Reading a nanobody interface on an archaeal Roadblock/LAMTOR2 protein

The starting design is a 119-residue nanobody, modelled against two helices and the neighboring loops of its target, an archaeal Roadblock/LAMTOR2 domain-containing protein. Every structure and binding effect here is computed, and none is measured.

Target sequence: MWVTIAQQKLRSLMEDVMIGCGRWIEAIIIVSKDGSPMAYSANIDLEPDYVAAATSSIAGVTSSVLELLDSRGFDGIDIRLKEDRYLLLRSYESHYVVALTKPTPQLRFVNLALDACLSSGNEDV

Starting nanobody: ELQLVESGGGLVQAGGSLTVSCAASGDGFGIPAMGWSRQAPGKERELVAEIVGNSITEYADTVKGRFTISRDNAKNTLYLQMNSLKPEDTAMYYCAALYYKDDRPYDHWGQGTQVTVSG

In silico complex, binder last:
């Protein structure tokens, strides 16, 4: 029962992100640390299982590079793309949030959406 | 054309509560972000609360835990519930919306409603 309520809240949040930030966000996905997609919303066709696995690999390689450089983990990864777009990854405890932006996004509002998704993905089950 | 009209300001004793409202006329649905700013005499305008979509909120440290922003899309109305008010909360409170352009933080503003906290 609680798993169903938590999933409904997460799906409602994904919809709200696109209502508020859809002019700046092409896609946003919440991924568990085991590489499974938990929720997503997108203006593009995507395969959530493949995107989740790929973003988990990015996080893993980043951790490996940091270990070789005698450094701690990371809170996020920002990749600047062509046309002033971004791929943004945020990491917290049990999951990641990944967003692909549209060109020239208002990053302040995009970051608020990422923070909200991180907070909601932290709920048990 | 979007118009923002604030109401609900007034005089309140320190420790009291007050709700200010902002009615959005015209095309109010689909506004990605709205917020409340305030300006006290002799000070710069500061953003105190904002809401993205319907539920994604952020607050200035000076009001966190005391103020709550919300919106009712059926009524096209933005609210700021202010609790545990202090004299330093005295200011003109302005409603803001990001409606149209990405090249500025907020592009529509109301005329303001005065909140005065005494005692």
């Amino acid at each position: 029962m609680w798993v169903t309520i938590a999933q409904q809240k997460l799906r409602s949040l994904m919809e709200d992100v696109m209502i508020g930030c859809g002019r700046w966000i092409e896609a946003i996905i919440i991924v568990s640390k085991d590489g499974s997609p938990m929720a997503y919303s997108a203006n593009i066709d995507l395969e959530p299982d493949y995107v989740a696995a790929a973003t988990s690999s990015i996080a893993g390689v980043t951790s490996s590079v940091l270990e070789l450089l005698d450094s701690r983990g990371f809170d996020g990864i920002d990749i600047r793309l062509k046309e002033d777009r971004y791929l943004l990854l945020r990491s917290y405890e049990s999951h990641y949030v990944v967003a692909l932006t549209k060109p020239t996004p208002q990053l302040r509002f995009v970051n608020l959406a990422l923070d909200a998704c991180l907070s909601s993905g932290n709920e048990d089950v | 054309e979007l118009q923002l009209v604030e109401s609900g300001g007034g005089l309140v004793q320190a420790g009291g509560s007050l709700t200010v409202s902002c009615a959005a006329s015209g095309d109010g649905f689909g506004i990605p972000a709205m917020g409340w700013s305030r300006q006290a005499p002799g000070k710069e305008r500061e953003l105190v609360a904002e809401i993205v979509g319907n539920s994604i909120t952020e607050y200035a440290d000076t009001v966190k835990g005391r103020f709550t922003i919300s919106r009712d899309n059926a009524k096209n109305t933005l609210y700021l519930q202010m609790n545990s008010l202090k004299p330093e909360d005295t200011a003109m409170y302005y409603c803001a919306a990001l409606y149209y352009k990405d090249d500025r933080p907020y592009d529509h503003w109301g005329q303001g409603t005065q909140v005065t906290v005494s005692g």

Numbering runs sequentially along each chain, with no antibody scheme. In the binder's CDR2, E50 forms a salt bridge with target R108, N54 and S55 hydrogen-bond to target D16, and V52 and I56 lie across both helices. CDR1 meets target G20, R23 and F109, while CDR3 reaches target W24, Q106 and F109. This design is the current lead until a mutant beats it.

1. Problem: Binder E58, in CDR2, rests against target L112. Does predicted binding drop with E58N? Solution: No, it climbs, and this mutant becomes the current lead. N58 still rests against L112, so the contacts alone do not explain the gain. A shorter, neutral side chain may be easier to accommodate beside a leucine than a charged one.

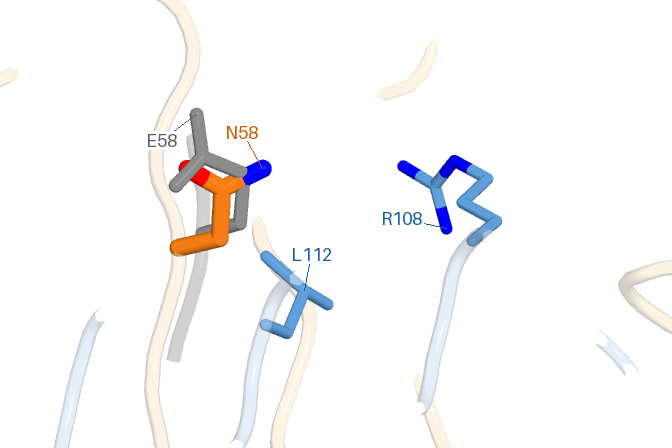
E58N near target R108 and L112, with the old side chain gray, the new one orange and target residues blue. Only one of the repeated predictions is pictured each time, with dashes for its possible hydrogen bonds; the text counts only contacts that most of the models share.

2. Problem: Binder L98, in CDR3, lies against target W24 and F109. What is the call on L98F: keep, cut or indifferent? Solution: Cut; predicted binding worsens sharply. The mutant cannot be placed on the target with confidence. Another ring might seem a natural partner for two aromatics, but there is probably too little room for it.

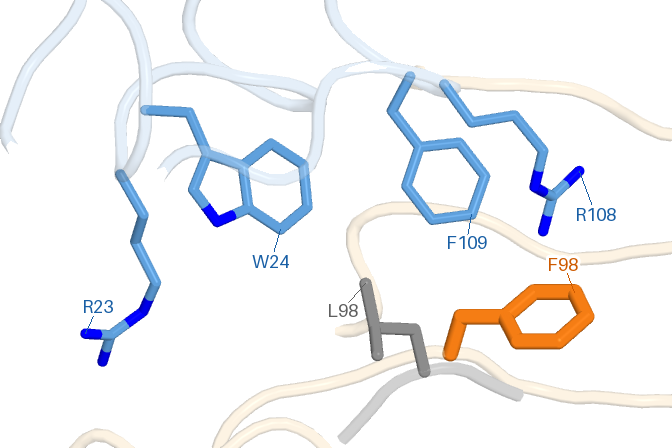
L98F with target R23, W24, R108 and F109.

3. Problem: Binder E50 pairs with target R108 and touches L112. How is E50Q expected to bind relative to the current lead? Solution: Likely much worse, so E50 stays. No reliable binding mode emerges. Glutamine has nearly the shape of glutamate without the charge, which points to the salt bridge as the important feature.

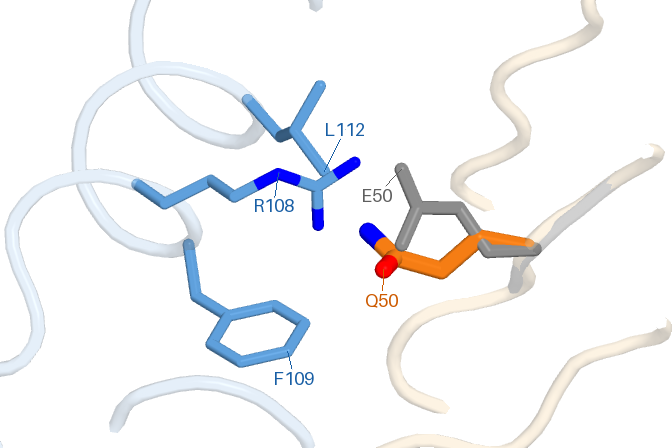
E50Q laid onto the current lead's pose, with target R108, F109 and L112.

4. Problem: Binder Y106, in CDR3, leans on target F109. Which word fits the predicted binding of Y106R, stronger or weaker? Solution: Weaker, by a wide margin, and the change is dropped. The mutant's placement is uncertain. It plausibly suffers from giving up an aromatic contact while bringing positive charge near target R108.

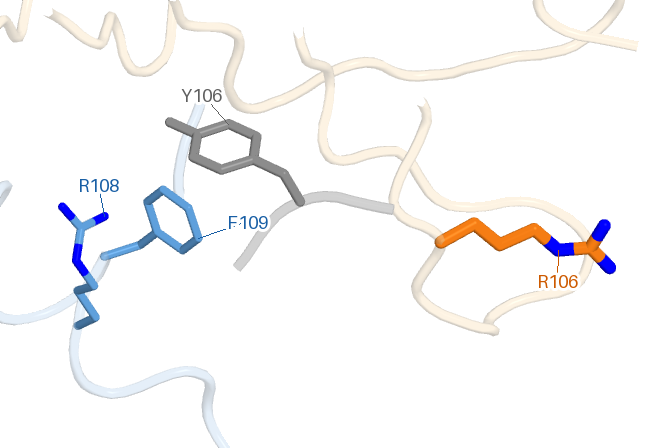
Y106R overlaid on the current lead's pose, beside target R108 and F109.

5. Problem: Binder G53, in CDR2, only grazes target D16, I19 and G20. After G53T, is the nanobody expected to bind more or less avidly? Solution: Far less avidly, it seems, so glycine stays. There is no trustworthy complex to inspect. A branched side chain may collide with the target helix, or the loop may need a backbone shape that glycine adopts more easily.

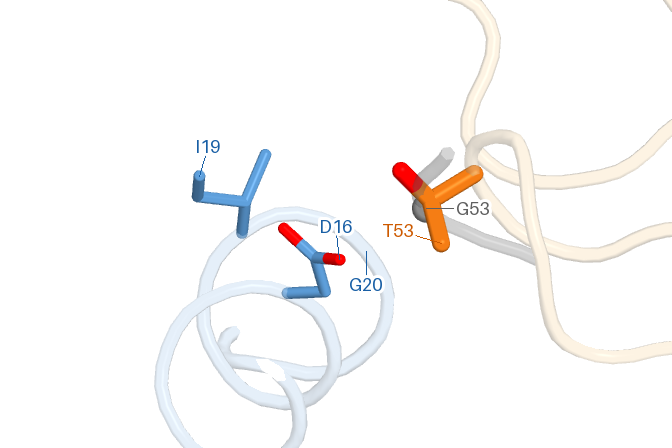
G53T facing target D16, I19 and G20.

6. Problem: Binder I56 nestles among target L13, V17, L112, A113 and A116. Does modelled binding fall with I56T? Solution: Yes, steeply, and the current lead stands. The new contacts cannot be assigned reliably. Threonine keeps the branching but is smaller and carries a hydroxyl, probably a poor match for this nonpolar pocket between the helices.

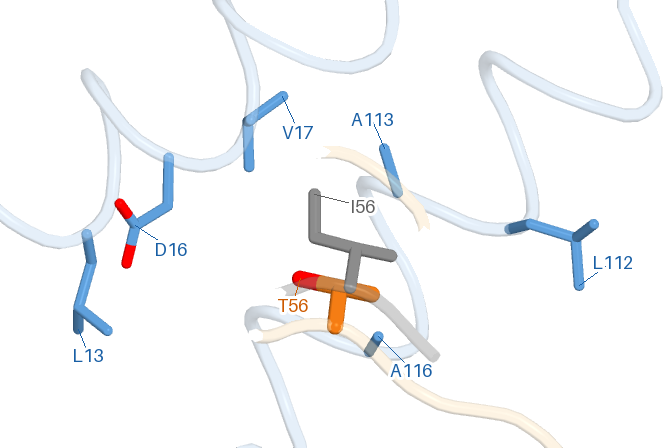
I56T among target L13, V17, L112, A113 and A116.

7. Problem: Binder D102, in CDR3, makes a salt bridge with target R23 and a backbone hydrogen bond with target Q106. Is D102W one to keep, one to cut, or neither? Solution: Cut; computed binding worsens. W102 retains the backbone bond and lies against target R23 and W24, but the salt bridge is gone. The added surface apparently does not repay the lost charge pair.

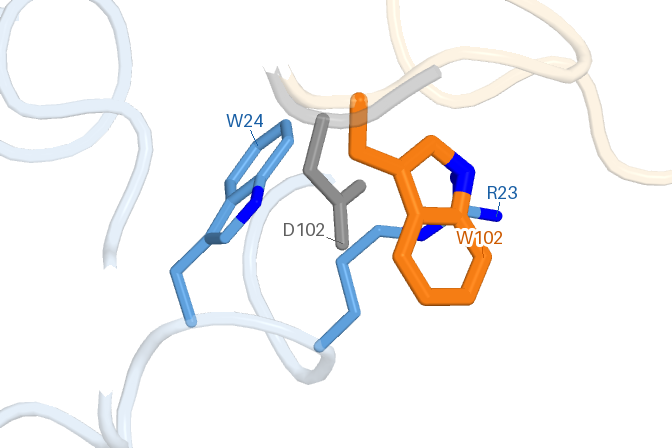
D102W next to target R23 and W24.

8. Problem: Binder E50 contacts target R108 and L112, while binder V52 sits against target G20 and F109. What is the expected outcome of E50R + V52I? Solution: Binding is likely badly impaired, and neither change is kept. The complex is too uncertain to read. An arginine facing target R108 should be repelled, which fits the E50Q result, but the extra bulk of I52 could also contribute.

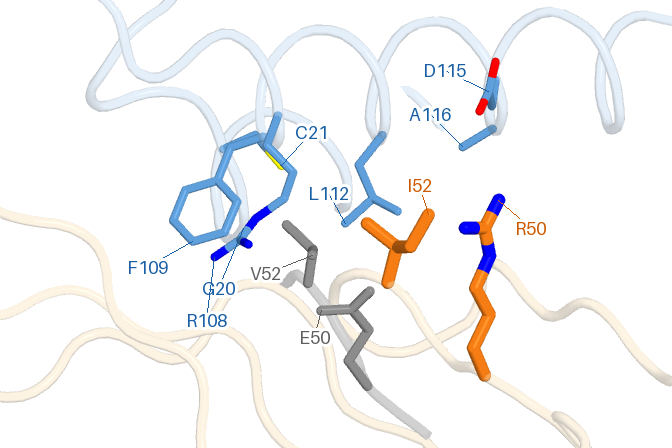
E50R + V52I with target residues including G20, R108, F109 and L112.

9. Problem: Binder L98 sits by the rings of target W24 and F109. Is predicted binding stronger or weaker with L98N? Solution: Stronger, and L98N joins E58N in the current lead. N98 keeps both aromatic neighbors, and new contacts appear elsewhere: binder P32 with target W24, binder V52 with target L112, and binder P105 with target Q106. Taken with L98F, this suggests that a compact side chain lets the surrounding loops settle closer, and that fit matters more here than hydrophobicity.

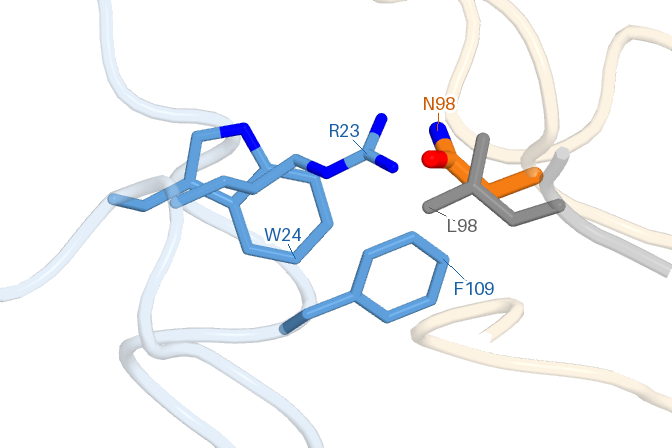
L98N with target R23, W24 and F109.

10. Problem: Binder A33, in CDR1, touches target F109, and binder D102 has a backbone hydrogen bond to target Q106. After A33S + D102L, does the modelled nanobody hold on more or less tightly? Solution: Much less tightly, it seems, so both changes are discarded. No dependable arrangement is found. A hydroxyl beside F109 could be costly, as could losing the acid at position 102, and this mutant cannot separate the two.

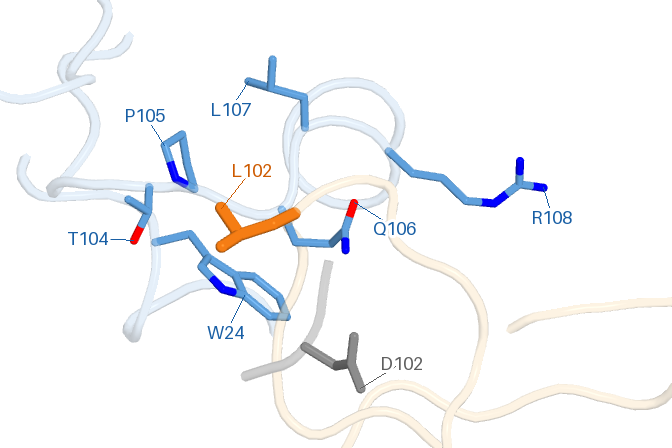
D102L laid onto the current lead's pose, with target residues including W24, Q106 and R108.

11. Problem: Binder Y99, in CDR3, makes only glancing contact with target R23. Does predicted binding drop with Y99F? Solution: No, it holds about steady, and the current lead keeps Y99. F99 makes a backbone hydrogen bond to R23, while binder P105 loses its contact with target Q106. The tyrosine hydroxyl appears to contribute little.

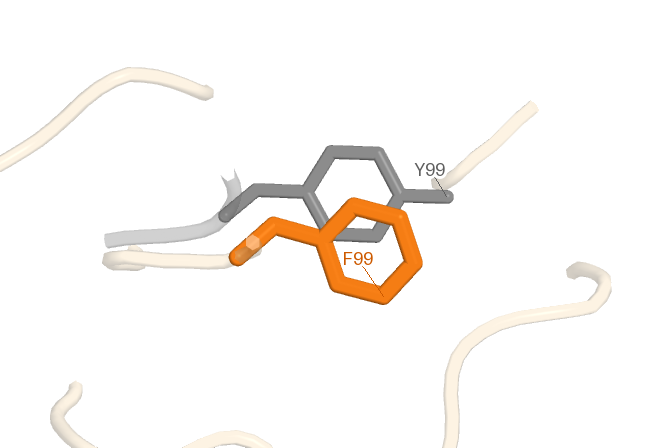
Y99F, with no target residue close enough to be drawn.

12. Problem: In CDR3, binder K101 brushes target R23, and binder R104 has a backbone hydrogen bond to target Q106. What is the call on K101R + R104I: keep, cut or indifferent? Solution: Keep; predicted binding improves, and both changes enter the current lead. R101 makes a backbone hydrogen bond to R23, and I104 preserves the one to Q106. The loop may sit better, or shedding a positive charge may help near the target's arginines, but neither change can be credited alone.

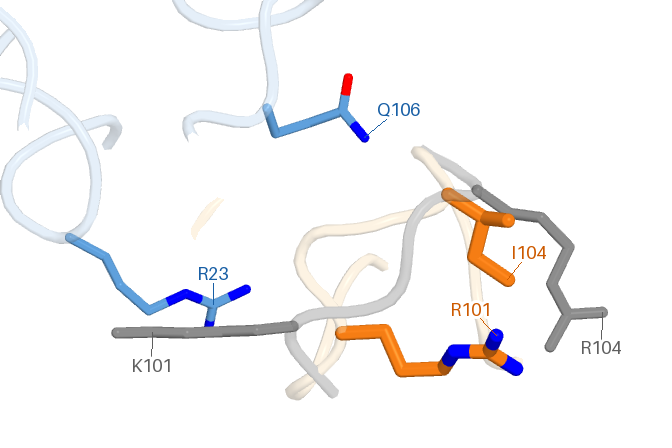
K101R + R104I with target R23 and Q106.

13. Problem: Binder S55 hydrogen-bonds to target D16 through both backbone and side chain, and binder Y106 meets target F109. How is S55N + Y106V expected to compare with the current lead? Solution: Likely far weaker, so neither change carries forward. Where this mutant sits is unclear. Asparagine may upset the geometry around D16, and valine may be too short to replace the ring. The second idea fits Y106R, though either change could be responsible.

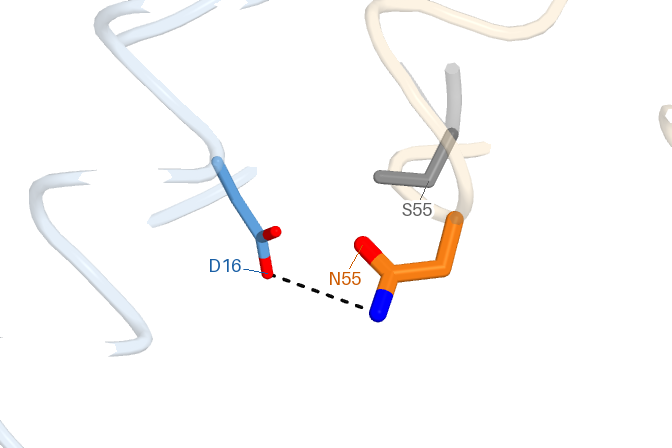
S55N beside target D16.

14. Problem: Binder P105, in CDR3, now rests on target R108 and F109. Does P105Q make computed binding stronger or weaker? Solution: Much weaker, and proline stays. Q105 still reaches R108 but loses F109. Proline probably both offers a nonpolar surface to the phenyl ring and stiffens the loop, jobs that a flexible glutamine does poorly.

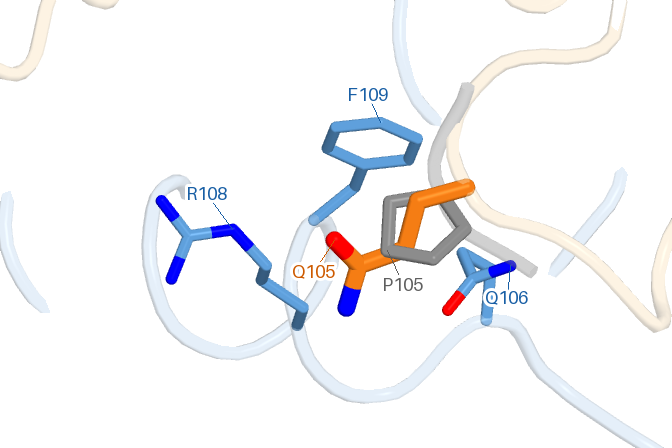
P105Q with target Q106, R108 and F109.

15. Problem: Binder I56 spans target L13 and V17 on one helix and L112, A113 and A116 on the other. After I56V, is the nanobody predicted to bind more or less avidly? Solution: Less avidly, it seems, so isoleucine is retained. V56 reaches only L112 and A116, and apparently underfills the pocket. The setback is milder than with the similarly sized threonine, suggesting that both size and nonpolar character count.

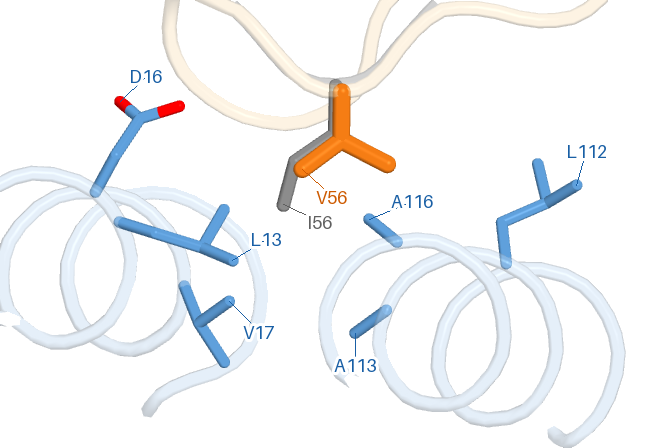
I56V among target L13, V17, L112, A113 and A116.

16. Problem: Binder P32, in CDR1, touches target W24. Does modelled binding fall with P32K? Solution: No, it stays about level, and the current lead is unchanged. K32 lies along target I19 and G20 instead. A backbone hydrogen bond to target R23 shifts from binder Y99 to Y100, and binder V52 loses touch with target L112. These gains and losses may roughly cancel.

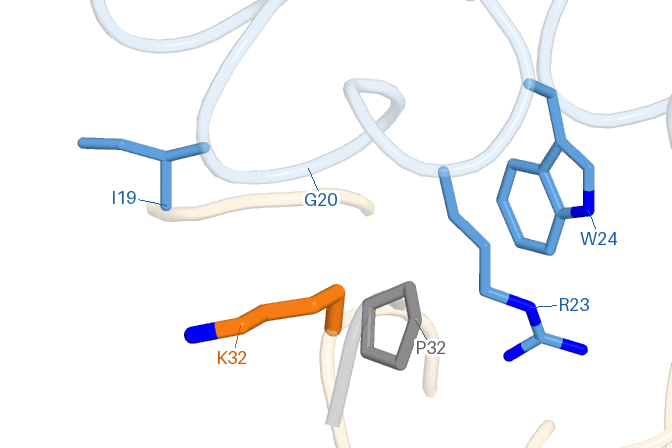
P32K with target I19, G20, R23 and W24.

17. Problem: Binder G53 skims target D16, I19 and G20, and binder S55 hydrogen-bonds to D16. Is G53H + S55R one to keep, one to cut, or neither? Solution: Cut; predicted binding worsens greatly, and no convincing complex emerges. Arginine could in principle pair with D16, but two large side chains probably crowd this close approach to the helix. That agrees with G53T, without showing which change costs more.

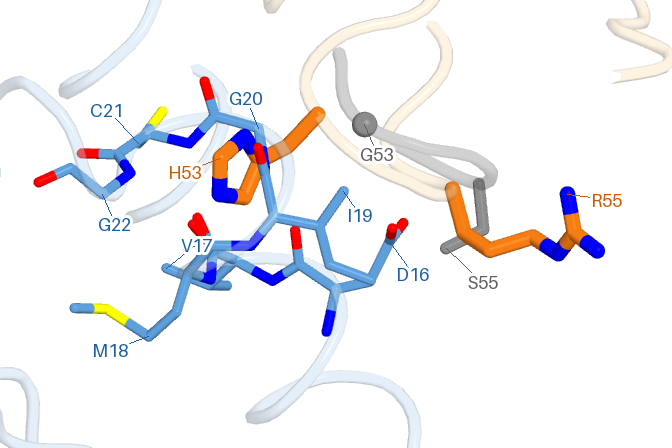
G53H + S55R overlaid on the current lead's pose, along target residues D16 to G22.

The best design overall carries E58N + L98N + K101R + R104I. It is predicted to bind far better than the start, and its interface is modelled with confidence.

Final nanobody: ELQLVESGGGLVQAGGSLTVSCAASGDGFGIPAMGWSRQAPGKERELVAEIVGNSITNYADTVKGRFTISRDNAKNTLYLQMNSLKPEDTAMYYCAANYYRDDIPYDHWGQGTQVTVSG

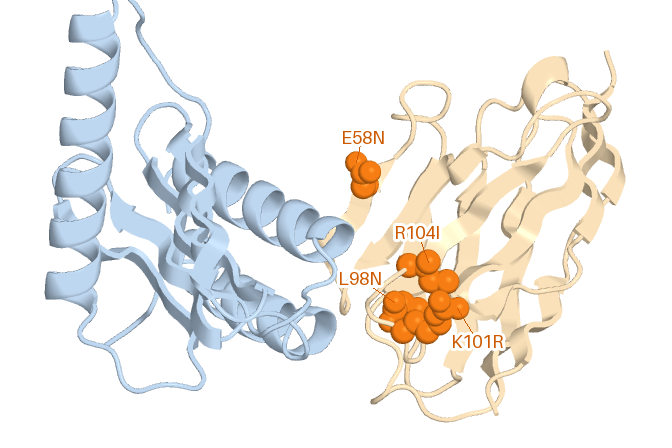
The whole final complex, with the target pale blue, the binder pale orange and side chains that differ from the start as orange spheres.

So what does this target want from a binder? In CDR2, the predictions favor a negative charge at position 50 to meet target R108, and an isoleucine at 56 to fill the nonpolar pocket between the helices. They also favor glycine at 53 and a neutral asparagine over glutamate at 58. Small polar side chains at 54 and 55 supply the hydrogen bonds to target D16, though neither is tested alone.

In CDR3, the predictions favor a compact asparagine at 98, which in the final model touches target W24 and F109 and also hydrogen-bonds to target R23. The rings of binder P105 and Y106 help cover F109, binder D102 pairs with R23 and hydrogen-bonds to W24, and backbone hydrogen bonds tie the loop to target R23 and Q106. Binder R101 and I104 are favored as a pair, while positions 32 and 99 each tolerate the one alternative tried.

The binder changes to avoid, by these predictions, are adding bulk at 53 or 98, removing the acid at 50 or 102, putting a smaller or polar side chain at 56, and giving up the ring at 105 or 106.